Scientist: The target is the N-terminal domain-containing protein of a bacterial major tropism determinant: MSEIKIRRRSRDLPITLSTATASATTIRMEDFAGGVVELGTMSTNATSLQMWGASTDTGPYRRVYKTDGSVADITLAPSTTDGRIYALPDEVFALQFLRVVSATTNSTGTVGIVTLKS
The starting minibinder is: GSEEDKKLSKLFNRFKSPKEFIKRFYKLSKLLGLSYPNKKETDKNLKEFFDVFKKYKSMKGSEKYKKENISKFESMRLLLRFFKSGEEELKNQ

Backbone model:
């Protein structure tokens, strides 16, 4: 039986970081199974990115949790000299819509790139 | 690197103004499944990123200016990569 070749799409999506869920960039998650977020250099006071999900683009948005009852956050390792890439938590790929929210105000307004792969 | 900076400058030169940059940002973002609920804040940030990069170029790539504005410079660098990758994705449709 010949191997079936599946086209995998990769999509780079800019987000602007915000501490307010209502202001956070909305990402349509349809057709994606994995991804990462790239952040540039940032203050060492930055701590985490929160994952918020919804079934419609306007919400309501709810905080995403893991099956063990803890939040599905990204713990940041900020650097003043290098950008960093972080894996998105597996839980977000079941969502229709995602908002990524910064826990700290010192990163507000800066841009990250979410790269999604199908 | 200086080769990466040259590529970024070439991408930046495609935009004649902050208004054109912002217009094309929303057009491309919408096609790729993004929305920005706070348009006023987003427009302000995009204009600031554009202006920082324009100033950086006019100073022939001043490292002092880049360091003083590092978060806005890095944001613009990532946005320019977004335009490149988004254009490539649309060509393959």
């Amino acid at each position: 039986m010949s191997e079936i070749k599946i086209r995998r799409r990769s999509r780079d999506l800019p987000i602007t970081l915000s501490t307010a869920t209502a202001s956070a960039t909305t990402i349509r998650m349809e057709d994606f199974a994995g991804g990462v977020v790239e952040l540039g250099t940032m203050s060492t006071n930055a701590t985490s990115l929160q994952m918020w999900g919804a079934s419609t683009d306007t919400g309501p948005y709810r905080r995403v949790y893991k099956t063990d009852g803890s939040v599905a956050d990204i713990t940041l390792a900020p650097s003043t000299t290098d950008g960093r890439i972080y894996a998105l938590p597996d839980e977000v790929f079941a969502l229709q819509f995602l908002r990524v929210v910064s826990a700290t105000t010192n990163s507000t307004g800066t841009v990250g790139i979410v790269t999604l792969k199908s | 690197g200086s080769e990466e900076d040259k590529k970024l400058s070439k991408l930046f030169n495609r935009f004649k103004s902050p208004k054109e940059f912002i217009k094309r940002f929303y057009k491309l973002s919408k096609l790729l499944g993004l929305s920005y609920p706070n348009k006023k804040e987003t427009d302000k940030n995009l204009k600031e990123f554009f202006d920082v990069f324009k100033k950086y170029k006019s100073m022939k790539g001043s490292e002092k200016y880049k360091k003083e504005n590092i978060s806005k410079f890095e944001s613009m660098r990532l946005l320019l990569r977004f335009f490149k990758s988004g254009e490539e994705e649309l060509k393959n449709q």
Where do they meet?

Colleague: Mainly along target strands carrying R11 to P14, T26 to R28, and E38 and I113, plus adjoining loops that include V111. The binder presents helix 2, the following loop and helix 4. All structures and binding effects here are model predictions, not experimental findings.

Scientist: In the first trial, would L32N/L78F help or hurt the predicted interaction?

Colleague: Help, greatly. In helix 4, L78 touches target V111 and I113, and the broader F78 ring also reaches E38 and G112. Binder E74 gains hydrogen bonds to target T41, although binder N38 and S75 lose theirs. In helix 2, N32 trades packing against target R11 for a backbone hydrogen bond. The replacements share the credit, and this becomes the reference, our best design so far.

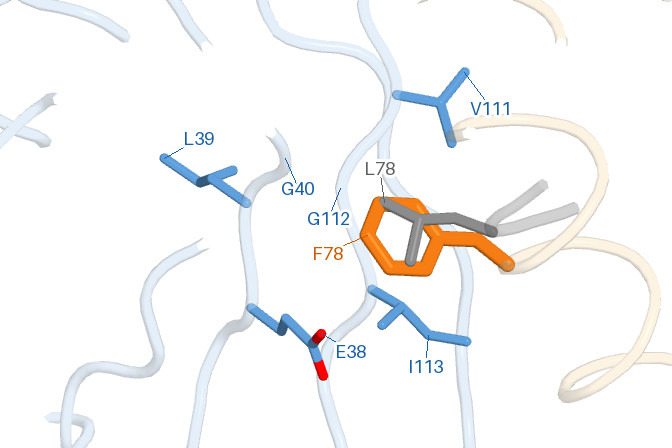
L78F beside target E38, V111, G112 and I113, with the old side chain gray, the new one orange and target residues blue. Each close-up shows one of several predicted models, with close polar atoms joined by dashes; the text follows the consensus of the predictions, so the two can differ.

Scientist: Categorise F25G/G33A: affinity-enhancing, reducing or neutral?

Colleague: Strongly affinity-reducing, by prediction. Glycine removes helix 2's contact between F25 and target P14. In the loop, A33 touches target R28 but lacks the backbone hydrogen bond G33 makes there. Glycine may allow a backbone shape that alanine resists, though either replacement could be responsible.

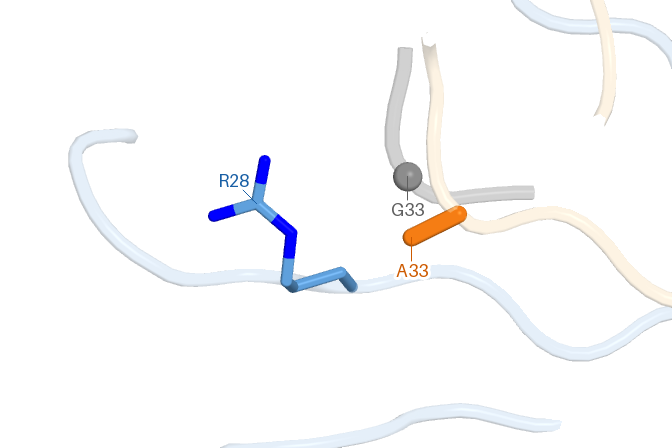
G33A beside target R28.

Scientist: How does N32Q stack up against the reference?

Colleague: Far behind it in predicted binding. The longer amide keeps the backbone hydrogen bond to target R11 and adds packing against R11 and L13, so the contacts don't explain the drop.

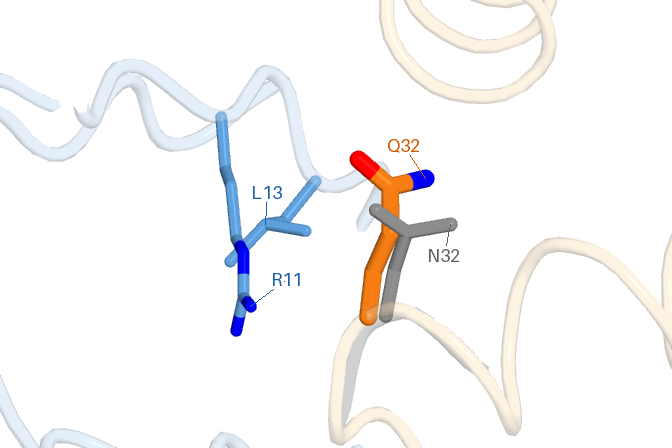
N32Q beside target R11 and L13.

Scientist: Does F25I/E74L do anything to binding at all?

Colleague: Yes, it is predicted to weaken it sharply. I25 loses the contact with target P14. In helix 4, E74 lies against target G40 and T41 and hydrogen-bonds to T41, whereas leucine, with no polar tip, only grazes T41. Those lost bonds are a plausible cause, but not an isolated one.

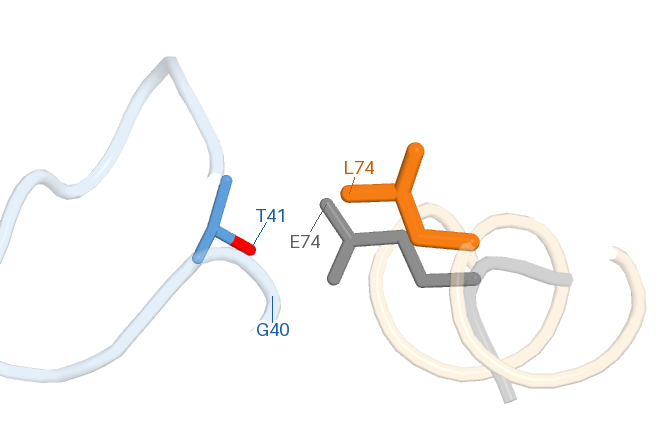
E74L beside target G40 and T41.

Scientist: Is L34W/S35L/F78Y an upgrade or a downgrade?

Colleague: A large predicted downgrade. In the reference, loop residue L34 nestles against target L13, P14 and I27, S35 pairs its backbone with target T26, and F78 covers the patch around V111. All three grow, so crowding is conceivable, but the variant cannot be placed reliably enough to read new contacts.

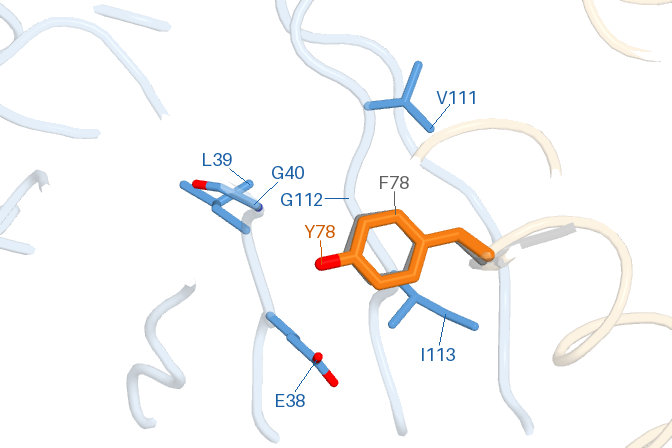
F78Y with target E38 to G40 and V111 to I113.

Scientist: Would S35R/Y36F/P37L help or hurt?

Colleague: Hurt badly, the predictions say. R35 keeps the backbone pairing with target T26 and adds a salt bridge to D57. But F36 lacks the hydroxyl, and Y36's hydrogen bond to the target P14 backbone disappears. L37 only skims the surface where proline rests on target S23 and A24. The salt bridge apparently cannot offset a looser loop.

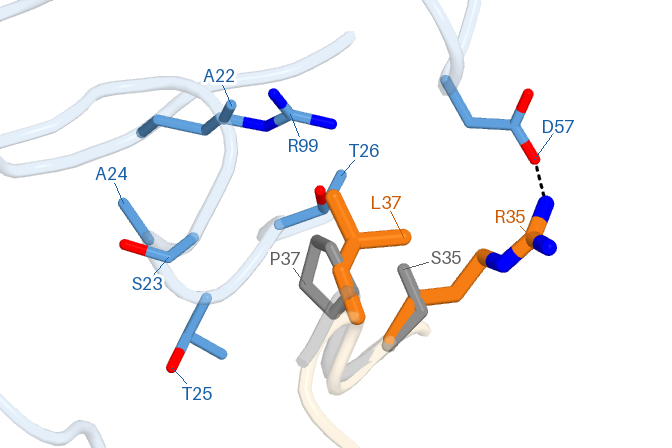
P37L and S35R with target A22 to T26, D57 and R99.

Scientist: Which category does K10E/F78D fall into?

Colleague: Affinity-reducing, with a large predicted loss. Position 10, in helix 1, has no lasting target contact either way. D78 keeps only I113 of the ring's partners and puts a negative charge near target E38, while binder R81 loses its hydrogen bond to target T115. Repulsion and lost packing at 78 are the likelier causes.

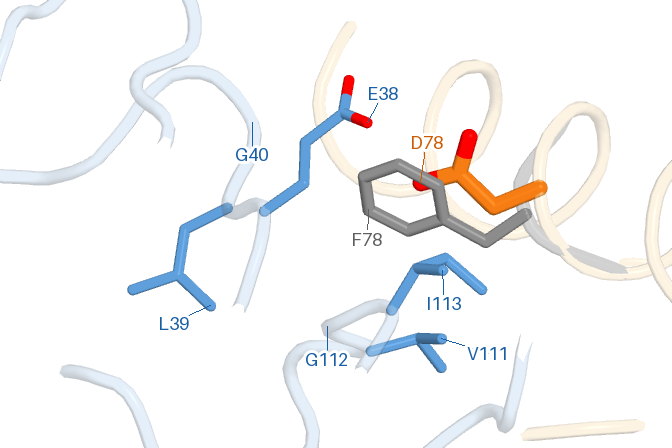
F78D with target E38, V111, G112 and I113.

Scientist: How does N32F/F78D compare with the reference?

Colleague: Far behind it, as modelled. A bulky ring replaces the asparagine beside target R11, and aspartate again replaces the ring near target E38. No dependable binding arrangement emerges, so F32 cannot be judged separately.

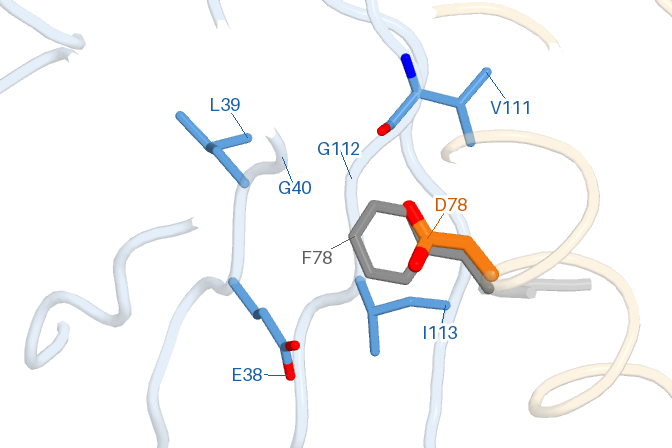
F78D with target E38 to G40 and V111 to I113.

Scientist: Does L34V affect binding at all?

Colleague: Yes, it strengthens predicted binding and becomes the reference. Leucine touches target L13, P14 and I27, valine only L13, and binder F25 draws back from P14. Perhaps a shorter side chain lets the loop settle more comfortably, but the contacts alone don't account for the gain.

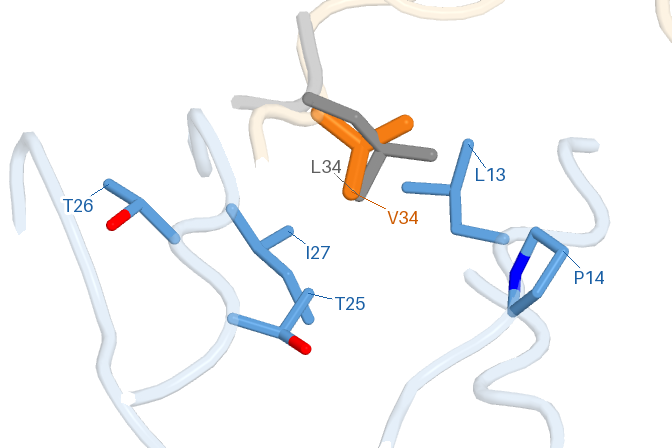
L34V among target L13, P14 and T25 to I27.

Scientist: Is I70K an upgrade or a downgrade?

Colleague: Neither; a sideways move in predicted binding. In helix 4, I70 just brushes target T41, while lysine reaches the target T81 backbone with a hydrogen bond. That bond may be too exposed to water to matter, and I70 stays.

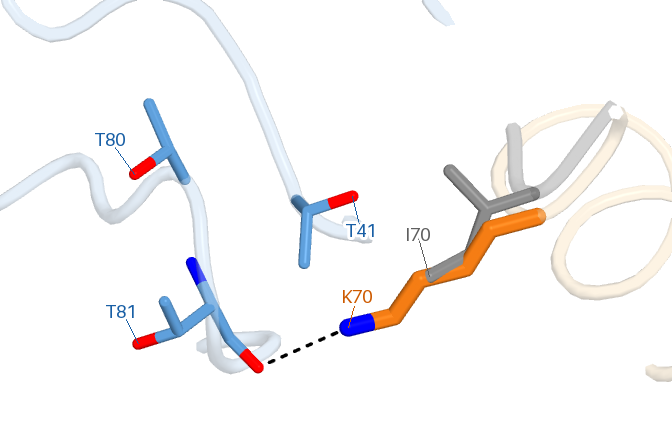
I70K near target T41, T80 and T81.

Scientist: Would F78Q help or hurt?

Colleague: Hurt, according to the prediction. Glutamine keeps target G112 and I113 but loses E38 and V111, and binder E74 slips off target G40. This replacement comes alone and adds no charge, which suggests that the ring's broad nonpolar coverage itself matters.

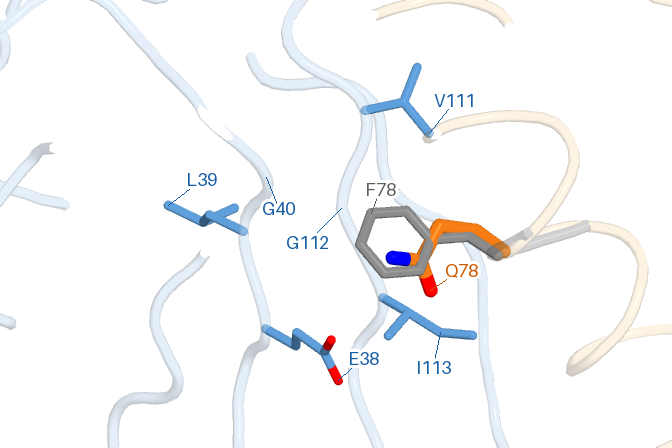
F78Q with target E38, V111, G112 and I113.

Scientist: How would you categorise S75M/F78A?

Colleague: Heavily affinity-reducing in the model. In helix 4, M75 extends serine's contact with target V111 to I113, but A78 retains only I113, and binder E74 loses its hold on target G40 and T41. A larger neighbour does not seem to substitute for the ring.

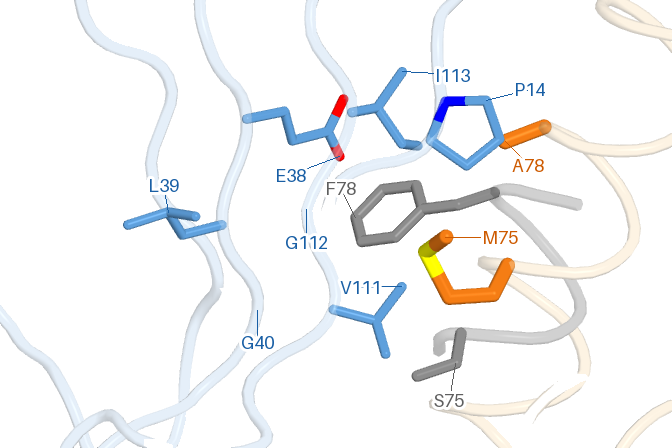
F78A and S75M with target P14, E38 to G40 and V111 to I113.

Scientist: How does F25T stack up?

Colleague: Roughly level in predicted binding, so F25 stays. Its ring is by now only just in reach of target P14, and threonine makes no lasting contact. Binder Y36 loses its hydrogen bond to P14, while binder N38 gains one to target S23 and P37 touches target A22 and R99. With V34 present, neither the ring nor the Y36 bond looks indispensable.

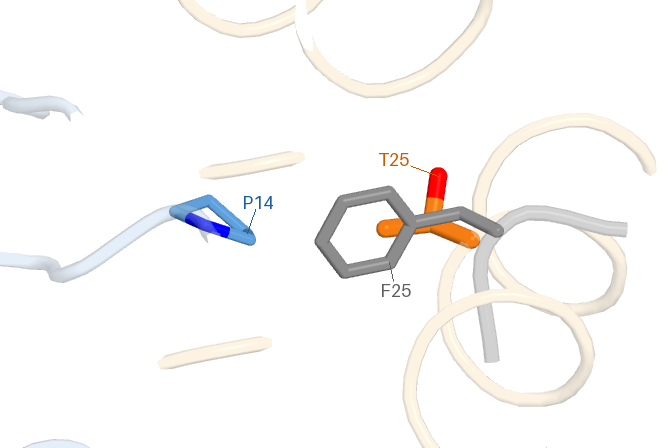
F25T near target P14.

Scientist: Does N32V do anything to binding?

Colleague: Not really, it is predicted to be neutral, and N32 stays. In this reference, asparagine leans on target R11. Valine makes a backbone hydrogen bond to R11 and touches L13, so a small nonpolar side chain appears to be tolerated.

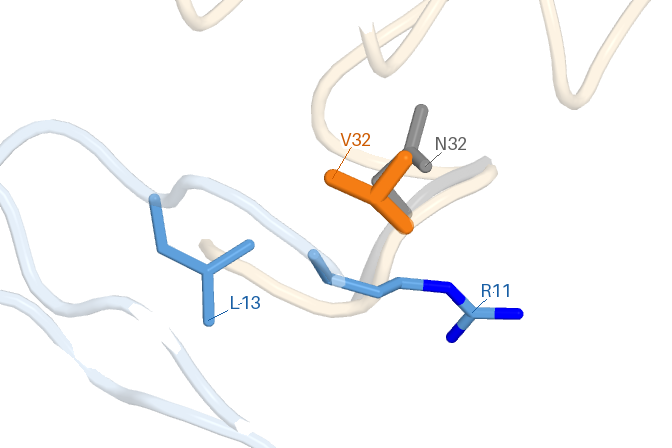
N32V beside target R11 and L13.

Scientist: Is S75P/F82D an upgrade or a downgrade?

Colleague: A steep downgrade in the predictions. In the reference, S75 touches target V111 and F82 covers target L13 and P14. Proline could distort helix 4, and aspartate brings charge to a nonpolar patch near target D12. Both are inferences, since the variant has no trustworthy placement.

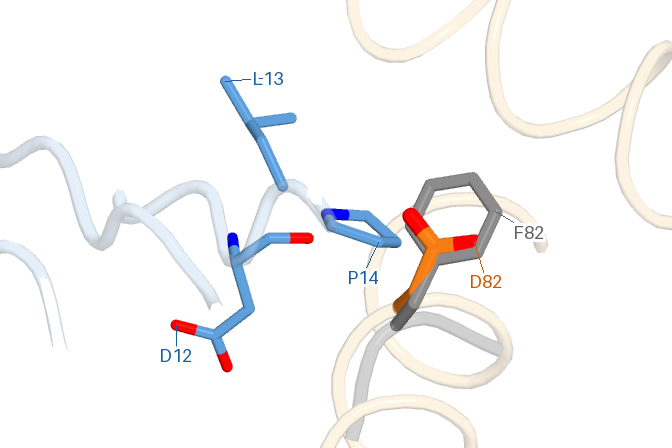
F82D with target D12, L13 and P14.

Scientist: Would N32L/N45I/S85Q help or hurt?

Colleague: Help, as predicted, and all three are carried forward. The restored L32 sits against target R11 and L13, with a backbone hydrogen bond to R11. In helix 3, N45 hardly reaches target T16, whereas I45 meets G109. In helix 4, S85 touches target D12, while the longer Q85 hydrogen-bonds to the backbone of S10 and D12 and lies along R11. Binder S75 also regains its bond to the target V111 backbone. No single replacement can take the credit.

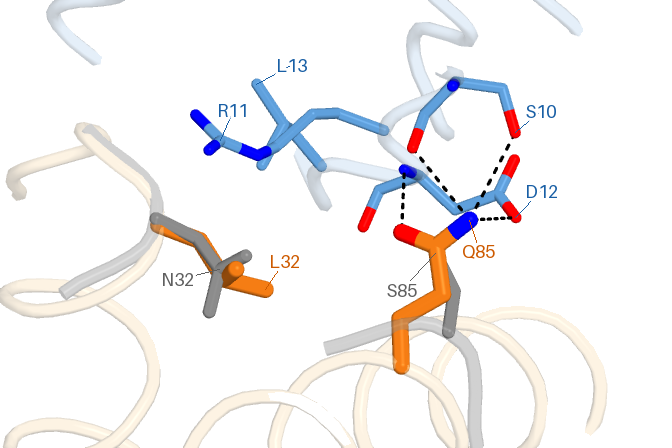
S85Q and N32L beside target S10 to L13.

Scientist: Which design is best overall?

Colleague: That one, which carries L34V/N45I/L78F/S85Q relative to the start. It has a confidently modelled interface and far better predicted binding: GSEEDKKLSKLFNRFKSPKEFIKRFYKLSKLLGVSYPNKKETDKILKEFFDVFKKYKSMKGSEKYKKENISKFESMRFLLRFFKQGEEELKNQ

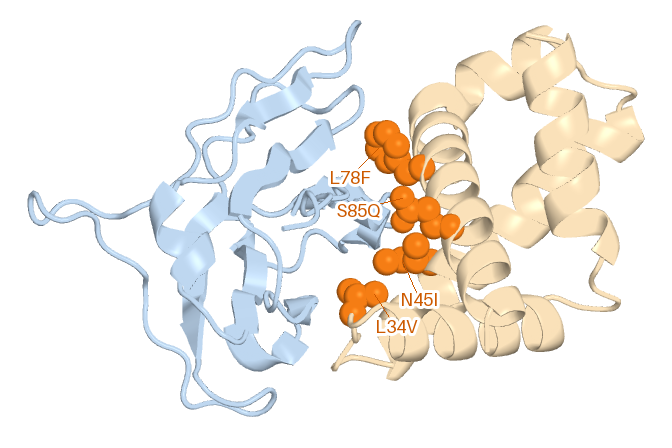
The final complex, with the target pale blue, the binder pale orange and side chains that differ from the start as orange spheres.

Scientist: So what does this target want from a binder?

Colleague: The predictions favor phenylalanine at binder position 78, spanning target E38 and V111 to I113, and compact valine at 34 against target L13. They favor keeping binder G33 and S35 paired by backbone with target R28 and T26, P37 against target S23 and A24, and nonpolar F82 over target P14. Around these, the best design uses polar side chains: E74 for target T41, R81 for target D12 and E38, and Q85 for the target backbone at S10 and D12. Nonpolar L32 and I45 fit too, though, like many of these choices, their separate worth is untested.

The predictions argue against small, polar or acidic side chains at 78 and glutamine at 32. Less certainly, they discourage a bulkier loop, leucine at 74, proline at 75 and aspartate at 82. Extra contacts alone are no guarantee of better predicted binding.